# Designing a nanobody against a phage tail assembly protein

The target was a phage tail assembly protein from Rhizobium sp. Root149.

Target sequence: MMMVTVTLKKPVEHDGGKLTELHFNREAEVGDMILASRFSTNEEKTAVMLAALSDTPLPLFKKIKLPDFNRILDQTKHLLSDLEGNE

Starting nanobody, numbered sequentially along the chain: QVQLVESGGGLVQAGGSLRLSCAASGFTGDIRRMHWYRQAPGKEREWVAAINARNGDTHYADSVKGRFTISRDNAKNTVYLQMNSLKPEDTAVYYCNVAAREPYGLIKSYWGQGTQVTVSS

Predicted complex (target, then binder):
Amino acid sequence: MMMVTVTLKKPVEHDGGKLTELHFNREAEVGDMILASRFSTNEEKTAVMLAALSDTPLPLFKKIKLPDFNRILDQTKHLLSDLEGNE
Amino acid sequence: QVQLVESGGGLVQAGGSLRLSCAASGFTGDIRRMHWYRQAPGKEREWVAAINARNGDTHYADSVKGRFTISRDNAKNTVYLQMNSLKPEDTAVYYCNVAAREPYGLIKSYWGQGTQVTVSS
């Protein structure tokens, strides 16, 4: 099982605490894909998938600044590529 | 009704140890992650440690690595923080946070009320 930790350069505030890093330490499941399919844009689907894989509430995940999100994408693309398949 | 109740805080001398507990009850969804955060007077609440409820993987903030251990008891839905080699800088209110998956989908997180840890020099 591959684990990815991404530290945010700009932490995100939530209810008096701060989200400072994300931990992606599970494989995606069909349920994650089905949940993401309820959202219309590819960007939103990707955010929903990554929020689920890091066990992060989606409203909190949506507050992540774009430079940090791009680093998350880079470091987790193999998790999403495996879900989408190469064929 | 979801409840998170922290316990085990107190006053301890530097170099000492404490074990915090957080009992989770009332969850109807699947608990996915359990965390400890802390907030020192005049400072922002900061993340301390996490444990993945499914596979047991643990993660720690750099400031506590090697001194603190997070663990859980699946049978009791309880998460623990063993704090060793305590320093005055560890003085804070410690909060439990639980991330759970609602039926049909999204993650929701819940906070406990906090327990005070005071480390005297």
């Amino acid at each position: 099982m591959m684990m990815v930790t991404v530290t945010l350069k700009k932490p995100v505030e939530h209810d008096g605490g701060k989200l400072t890093e994300l931990h992606f330490n599970r494989e995606a499941e069909v349920g994650d894909m089905i949940l993401a399919s309820r959202f219309s844009t590819n960007e939103e689907k990707t955010a929903v998938m990554l929020a689920a894989l890091s066990d992060t509430p989606l409203p909190l995940f949506k507050k992540i600044k774009l430079p940090d999100f791009n680093r998350i994408l880079d470091q987790t693309k193999h998790l999403l590529s495996d879900l989408e398949g190469n064929e | 009704q979801v409840q998170l109740v922290e316990s085990g805080g107190g006053l301890v001398q530097a170099g000492g140890s404490l074990r915090l507990s957080c009992a989770a009850s009332g969850f109807t969804g699947d608990i996915r992650r359990m965390h400890w955060y802390r907030q020192a007077p005049g400072k922002e609440r900061e993340w301390v440690a996490a444990i993945n409820a499914r596979n047991g993987d643990t993660h720690y903030a750099d400031s506590v690595k090697g001194r603190f251990t997070i663990s859980r008891d699946n049978a009791k839905n309880t998460v623990y923080l063993q704090m060793n080699s305590l320093k005055p800088e560890d003085t804070a209110v410690y909060y439990c946070n639980v991330a759970a998956r609602e039926p049909y989908g999204l993650i929701k997180s819940y906070w406990g009320q906090g327990t005070q840890v005071t480390v005297s020099s």

Every structure described here was a computed model, and every binding outcome was predicted from such models rather than measured.

## 1. Arg33→Leu and Asn52→His

After the swaps Arg33→Leu in CDR1 and Asn52→His in CDR2, the binder was predicted to hold the target far more loosely than the starting design did. Arg33 had formed a salt bridge with target Asp55 and hydrogen bonds to target Asn25 and the backbone of His23 and Leu53. Binder Asn52 had also bonded to Asn25.

The mutant could not be placed reliably on the target. Leucine cannot supply arginine's polar interactions, although either swap could have caused the loss. The starting sequence remained the working design.

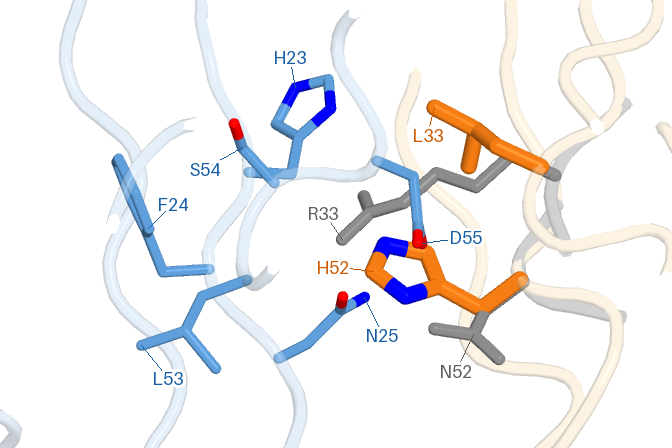
Arg33→Leu and Asn52→His overlaid on the earlier pose, with old side chains in gray, new ones in orange and target residues, including His23, Asn25 and Asp55, in blue. In every panel, a dashed line is a polar contact in that particular model; the text goes by what most predictions agree on, which may be fewer bonds.

## 2. His59→Asn

With His59→Asn in CDR2, the complex was expected to be much less stable. The histidine had rested against target Met3 and His23, whereas the mutant had no dependable binding geometry. A small amide probably could not replace the ring's packing surface, and His59 stayed.

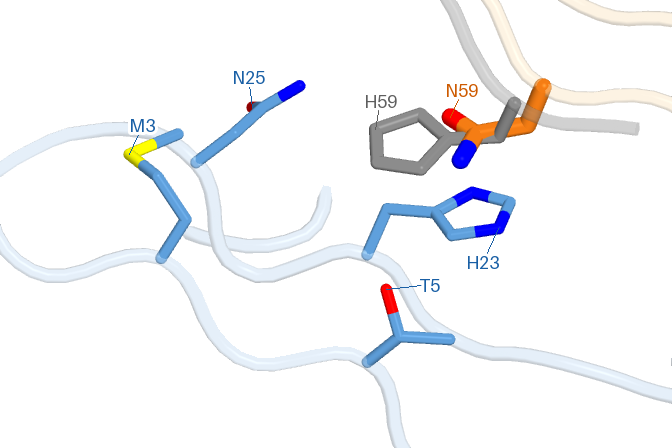
His59→Asn beside target Met3, Thr5, His23 and Asn25.

## 3. Gly105→Pro

Owing to Gly105→Pro in CDR3, the modeled complex weakened sharply. Glycine had only grazed target Leu35, so its contacts did little to explain why the mutant lacked a clear pose. Proline restricts the backbone and may have distorted the loop. Glycine was kept.

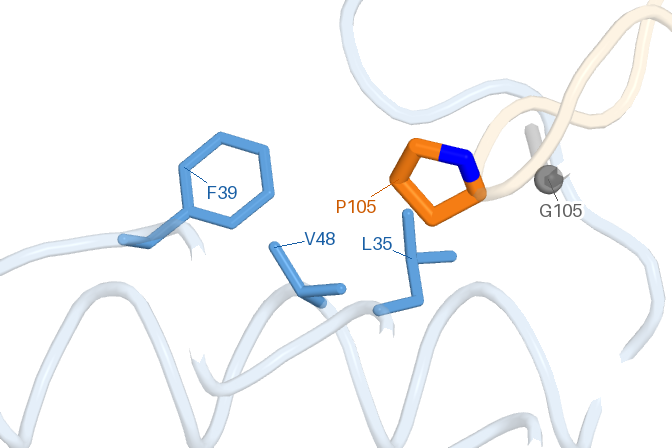
Gly105→Pro overlaid on the earlier pose, near target Leu35, Phe39 and Val48.

## 4. Asp57→Asn

Relative to the working design, Asp57→Asn in CDR2 greatly weakened the predicted association and was discarded. Aspartate had lain against target Met3, and the mutant's placement was uncertain. The two side chains are nearly the same size, suggesting that the negative charge mattered, although a contact with methionine did not explain why.

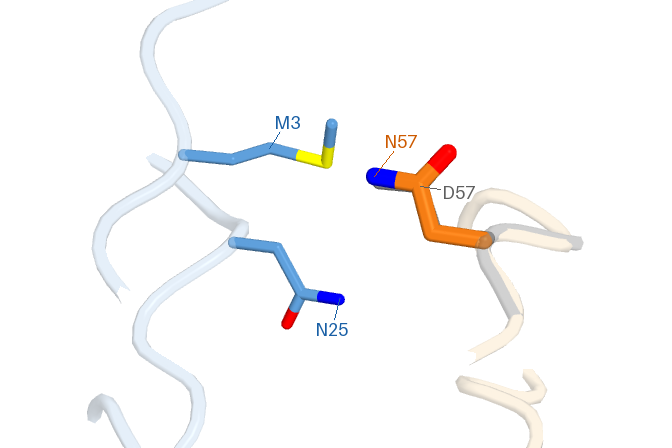
Asp57→Asn overlaid on the earlier pose, near target Met3 and Asn25.

## 5. Arg33→His and Leu106→Tyr

Predicted binding with Arg33→His in CDR1 and Leu106→Tyr in CDR3 worsened greatly, and no convincing complex emerged. Histidine, shorter than arginine and mostly neutral, was unlikely to preserve the salt bridge to target Asp55. Tyrosine added bulk and a hydroxyl where leucine had made a nonpolar contact with target Leu35. Their effects could not be separated, and neither swap was kept.

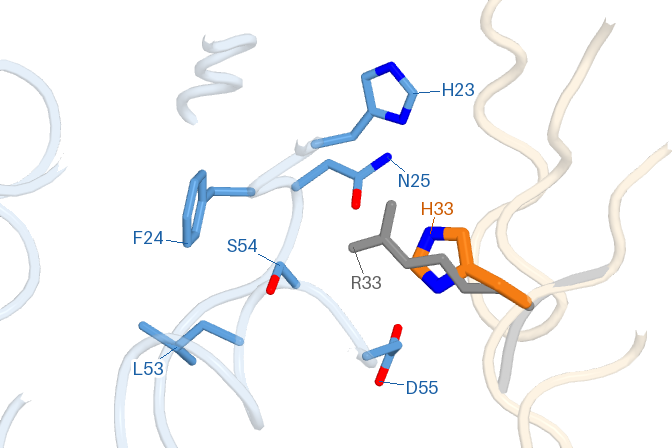
Arg33→His overlaid on the earlier pose, near target His23, Asn25, Leu53 and Asp55.

## 6. Asn52→Ser and Ser109→Leu

Bearing Asn52→Ser in CDR2 and Ser109→Leu in CDR3, the binder was predicted to bind more strongly. Ser109 had scarcely reached target Pro57, whereas leucine packed against its nonpolar ring. Binder framework residue Tyr37 also gained a contact with target His14.

Meanwhile, position 52 lost its hydrogen bond to target Asn25, and binder Arg101 lost a salt bridge to target Asp32. The added packing plausibly outweighed these losses, though neither swap could be credited alone. This mutant became the working design.

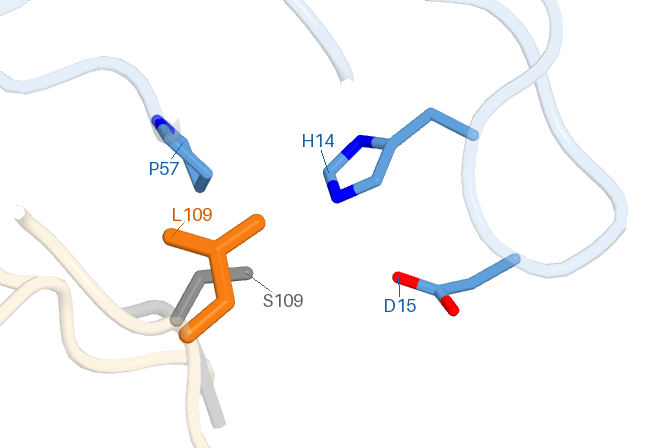
Ser109→Leu beside target His14, Asp15 and Pro57.

## 7. Ile107→Leu

After Ile107→Leu in CDR3, the binder's predicted hold was far looser than that of the working design. Isoleucine had fitted against target Asp55, Thr56 and Pro57, but the mutant gave no trustworthy arrangement. Since these isomers differ in where they branch, shape probably mattered beyond hydrophobicity. Ile107 was retained.

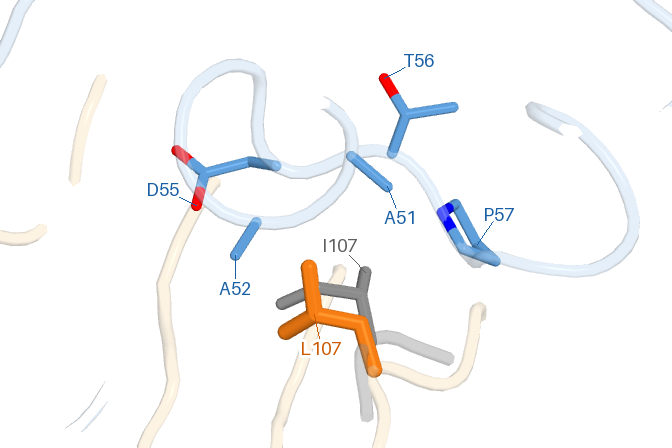
Ile107→Leu beside target Ala51, Ala52, Asp55, Thr56 and Pro57.

## 8. Tyr104→Asp and Leu109→Pro

Once the binder acquired Tyr104→Asp and Leu109→Pro in CDR3, the complex was expected to be far less stable. Tyr104 had made a backbone hydrogen bond to target Arg38, and Leu109 had covered target Pro57. Proline might have bent the chain and disrupted that packing, but with two swaps and no reliable pose, the cause stayed open. The working design was unchanged.

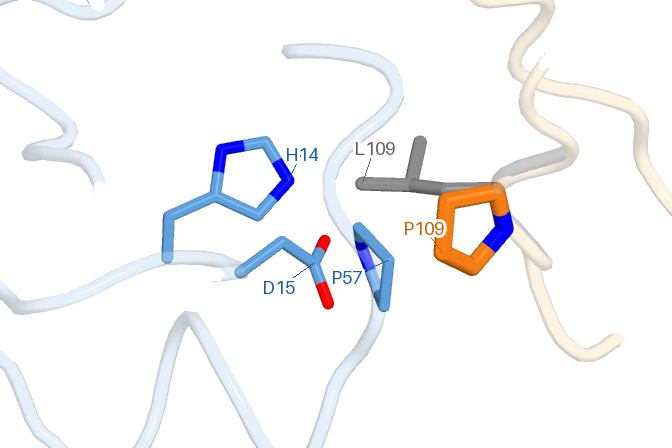
Leu109→Pro overlaid on the earlier pose, near target His14, Asp15 and Pro57.

## 9. Leu109→Lys

Owing to Leu109→Lys, the computed complex weakened greatly and lost its well-defined geometry. Lysine placed a flexible, charged side chain where leucine had met target Pro57, probably a poor match for that nonpolar ring. Leucine stayed.

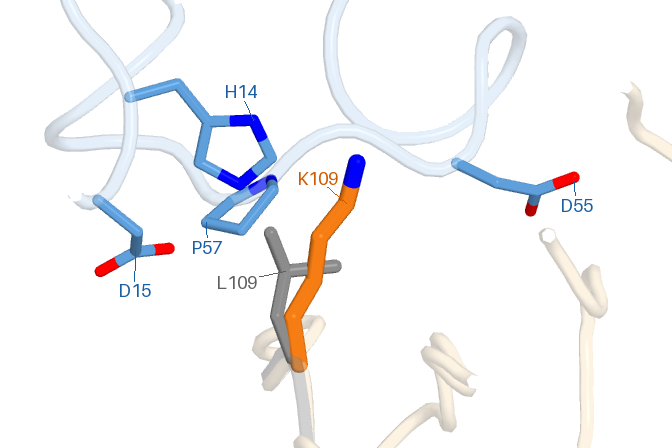
Leu109→Lys overlaid on the earlier pose, near target His14, Asp15, Asp55 and Pro57.

## 10. Asp57→Glu

Relative to the working design, Asp57→Glu left the predicted association about the same. Aspartate by then only brushed target Met3 and Asn25. The longer glutamate packed against Met3, and binder Ser52 gained a hydrogen bond to Asn25, without a clear benefit. Alongside the asparagine mutant, this suggested that charge mattered more than length here. Asp57 was kept.

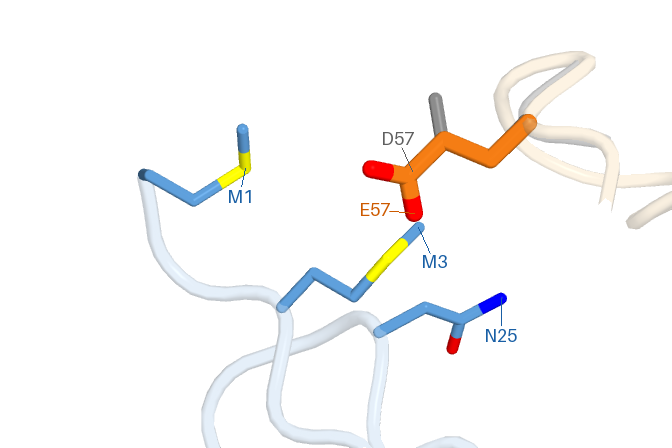
Asp57→Glu beside target Met1, Met3 and Asn25.

## 11. Leu106→Trp

Modeled binding with Leu106→Trp in CDR3 worsened sharply. Leucine had sat against target Leu35, and the mutant could not be positioned with confidence. Tryptophan is also hydrophobic, but its large, rigid rings may not have fitted the available space. The swap was dropped.

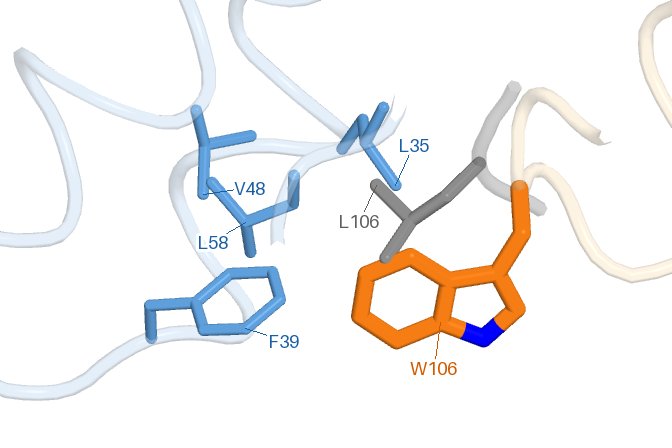
Leu106→Trp overlaid on the earlier pose, near target Leu35, Phe39, Val48 and Leu58.

## 12. Ser52→Asn and Gly105→Ala

Bearing Ser52→Asn in CDR2 and Gly105→Ala in CDR3, the binder was predicted to bind less strongly. Asn52 packed against target Asn25 and recovered its hydrogen bond, while the salt bridge from binder Arg101 to target Asp32 returned. Alanine, like glycine, hardly met target Leu35.

These gains in contact did not explain the decline. Together with the earlier proline mutant, the result fitted a loop that prefers glycine at 105, although Asn52 could also have contributed. Neither swap was carried forward.

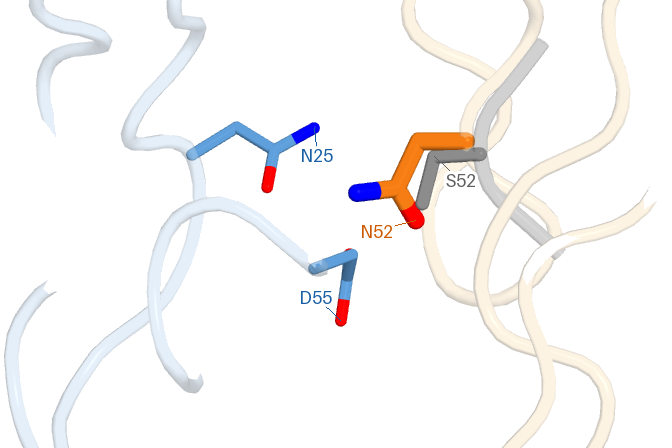
Ser52→Asn beside target Asn25 and Asp55.

## 13. Leu109→Tyr

After Leu109→Tyr, the binder was expected to grip the target much more loosely than the working design did. No dependable pose showed what replaced leucine's contact with target Pro57. Tyrosine may have been too bulky or too polar, which, with the lysine result, pointed toward a medium-sized aliphatic side chain. Leu109 remained.

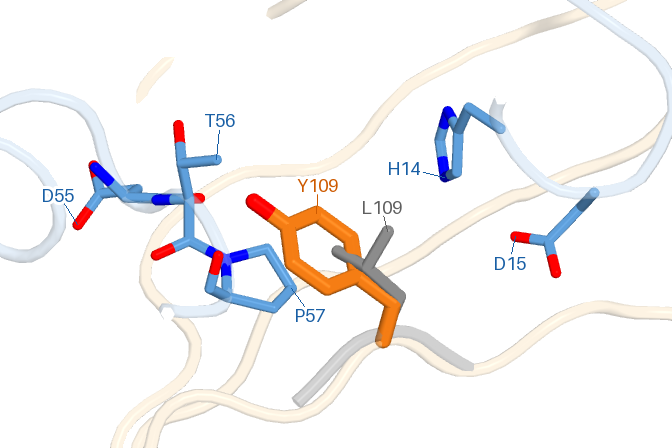
Leu109→Tyr overlaid on the earlier pose, near target His14, Asp15, Thr56 and Pro57.

## 14. Arg32→His

With Arg32→His in CDR1, the complex was predicted to be far less stable, and its arrangement became uncertain. Arg32 had been close to the like charge of target Arg26, but it had also packed against target Asp55 and formed a salt bridge with it. Losing that pairing probably cost more than easing the repulsion gained. Arginine was retained.

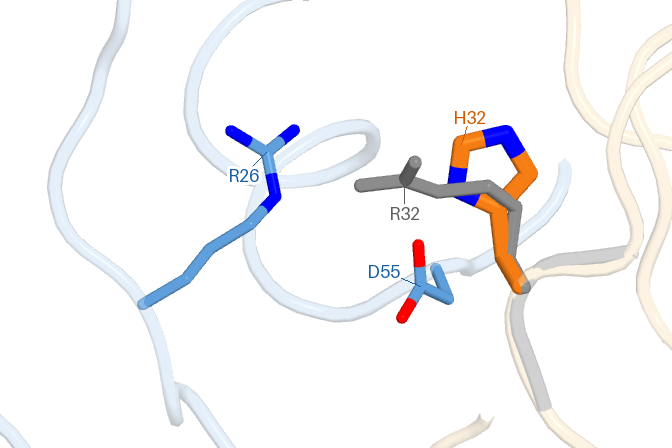
Arg32→His overlaid on the earlier pose, near target Arg26 and Asp55.

## 15. Arg54→Glu

Owing to Arg54→Glu in CDR2, the modeled complex strengthened. Arg54 had formed a salt bridge with target Glu29 while lying against the positively charged target Arg26. Glutamate gave up the bridge but kept the packing against Arg26, and binder Ser52 settled against target Asn25.

No new salt bridge appeared, so relief of repulsion was a likely explanation, especially with binder Arg32 and Arg101 also near Arg26. This mutant became the working design.

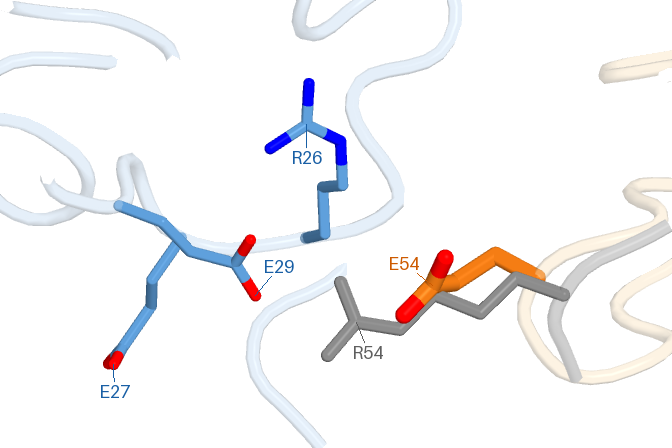
Arg54→Glu beside target Arg26, Glu27 and Glu29.

## 16. Tyr104→Asp

Relative to the working design, Tyr104→Asp in CDR3 strengthened the predicted association. The backbone hydrogen bond to target Arg38 survived, while the ring's packing against that residue was lost. A negative charge near arginine may have been favorable, although no salt bridge was seen.

The swap was carried forward. Its effect alone suggested that Leu109→Pro had caused the loss in mutant 8, with the caveat that position 54 had changed in between.

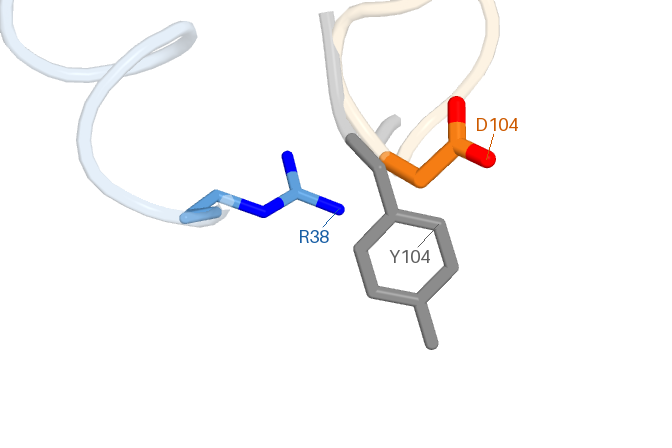
Tyr104→Asp beside target Arg38.

## 17. Pro103→Glu

Predicted binding with Pro103→Glu in CDR3 held at about the same level. Neither residue made a lasting contact with the target, which probably explained why such different side chains were tolerated. Proline stayed.

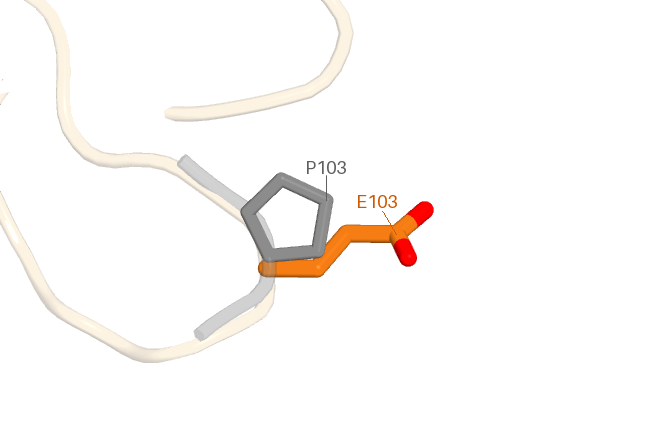
Pro103→Glu, with no target residue close enough to be drawn.

## The final design and the target's preferences

The best design was mutant 16, which carried Asn52→Ser, Arg54→Glu, Tyr104→Asp and Ser109→Leu. It was predicted to bind far better than the starting nanobody, and its interface was modeled with moderate confidence.

Final sequence: QVQLVESGGGLVQAGGSLRLSCAASGFTGDIRRMHWYRQAPGKEREWVAAISAENGDTHYADSVKGRFTISRDNAKNTVYLQMNSLKPEDTAVYYCNVAAREPDGLIKLYWGQGTQVTVSS

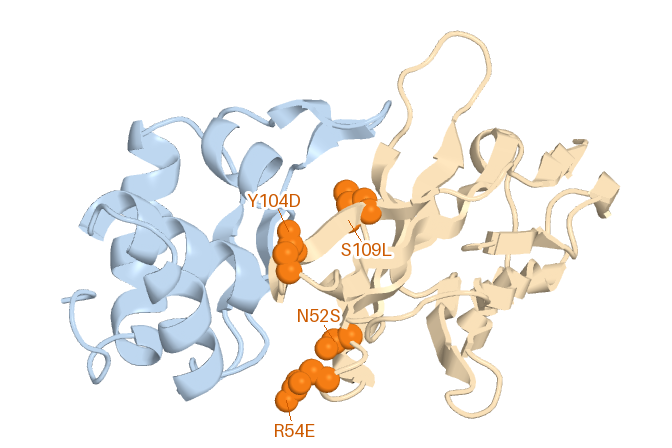
The whole final complex, with the target in pale blue, the binder in pale orange and side chains that differ from the start as orange spheres.

In CDR1, the predictions favored arginines at 32 and 33, both paired with target Asp55, although Arg33 was never swapped alone. In CDR2 they favored glutamate over arginine at 54, beside target Arg26, an acidic residue at 57, and histidine at 59 against target Met3 and His23. Serine served at 52, but its own contribution was not isolated.

The binder also relied on contacts that no swap tested. Asn55 bonded to the backbone of target Asn25. In the framework, Tyr37 and Trp111 met target His14, Trp47 lay against target Glu21 and His23, and Glu44 paired with target Lys18.

In CDR3, the predictions favored aspartate at 104 near target Arg38, glycine at 105, and closely fitted aliphatic side chains: Leu106 against target Leu35, and Ile107 and Leu109 against target Pro57. They argued against proline at 105, tryptophan at 106, and lysine, tyrosine or probably proline at 109. Even the conservative swaps Ile107→Leu and Asp57→Asn were costly, so the modeled target appeared to want a close match in both shape and charge.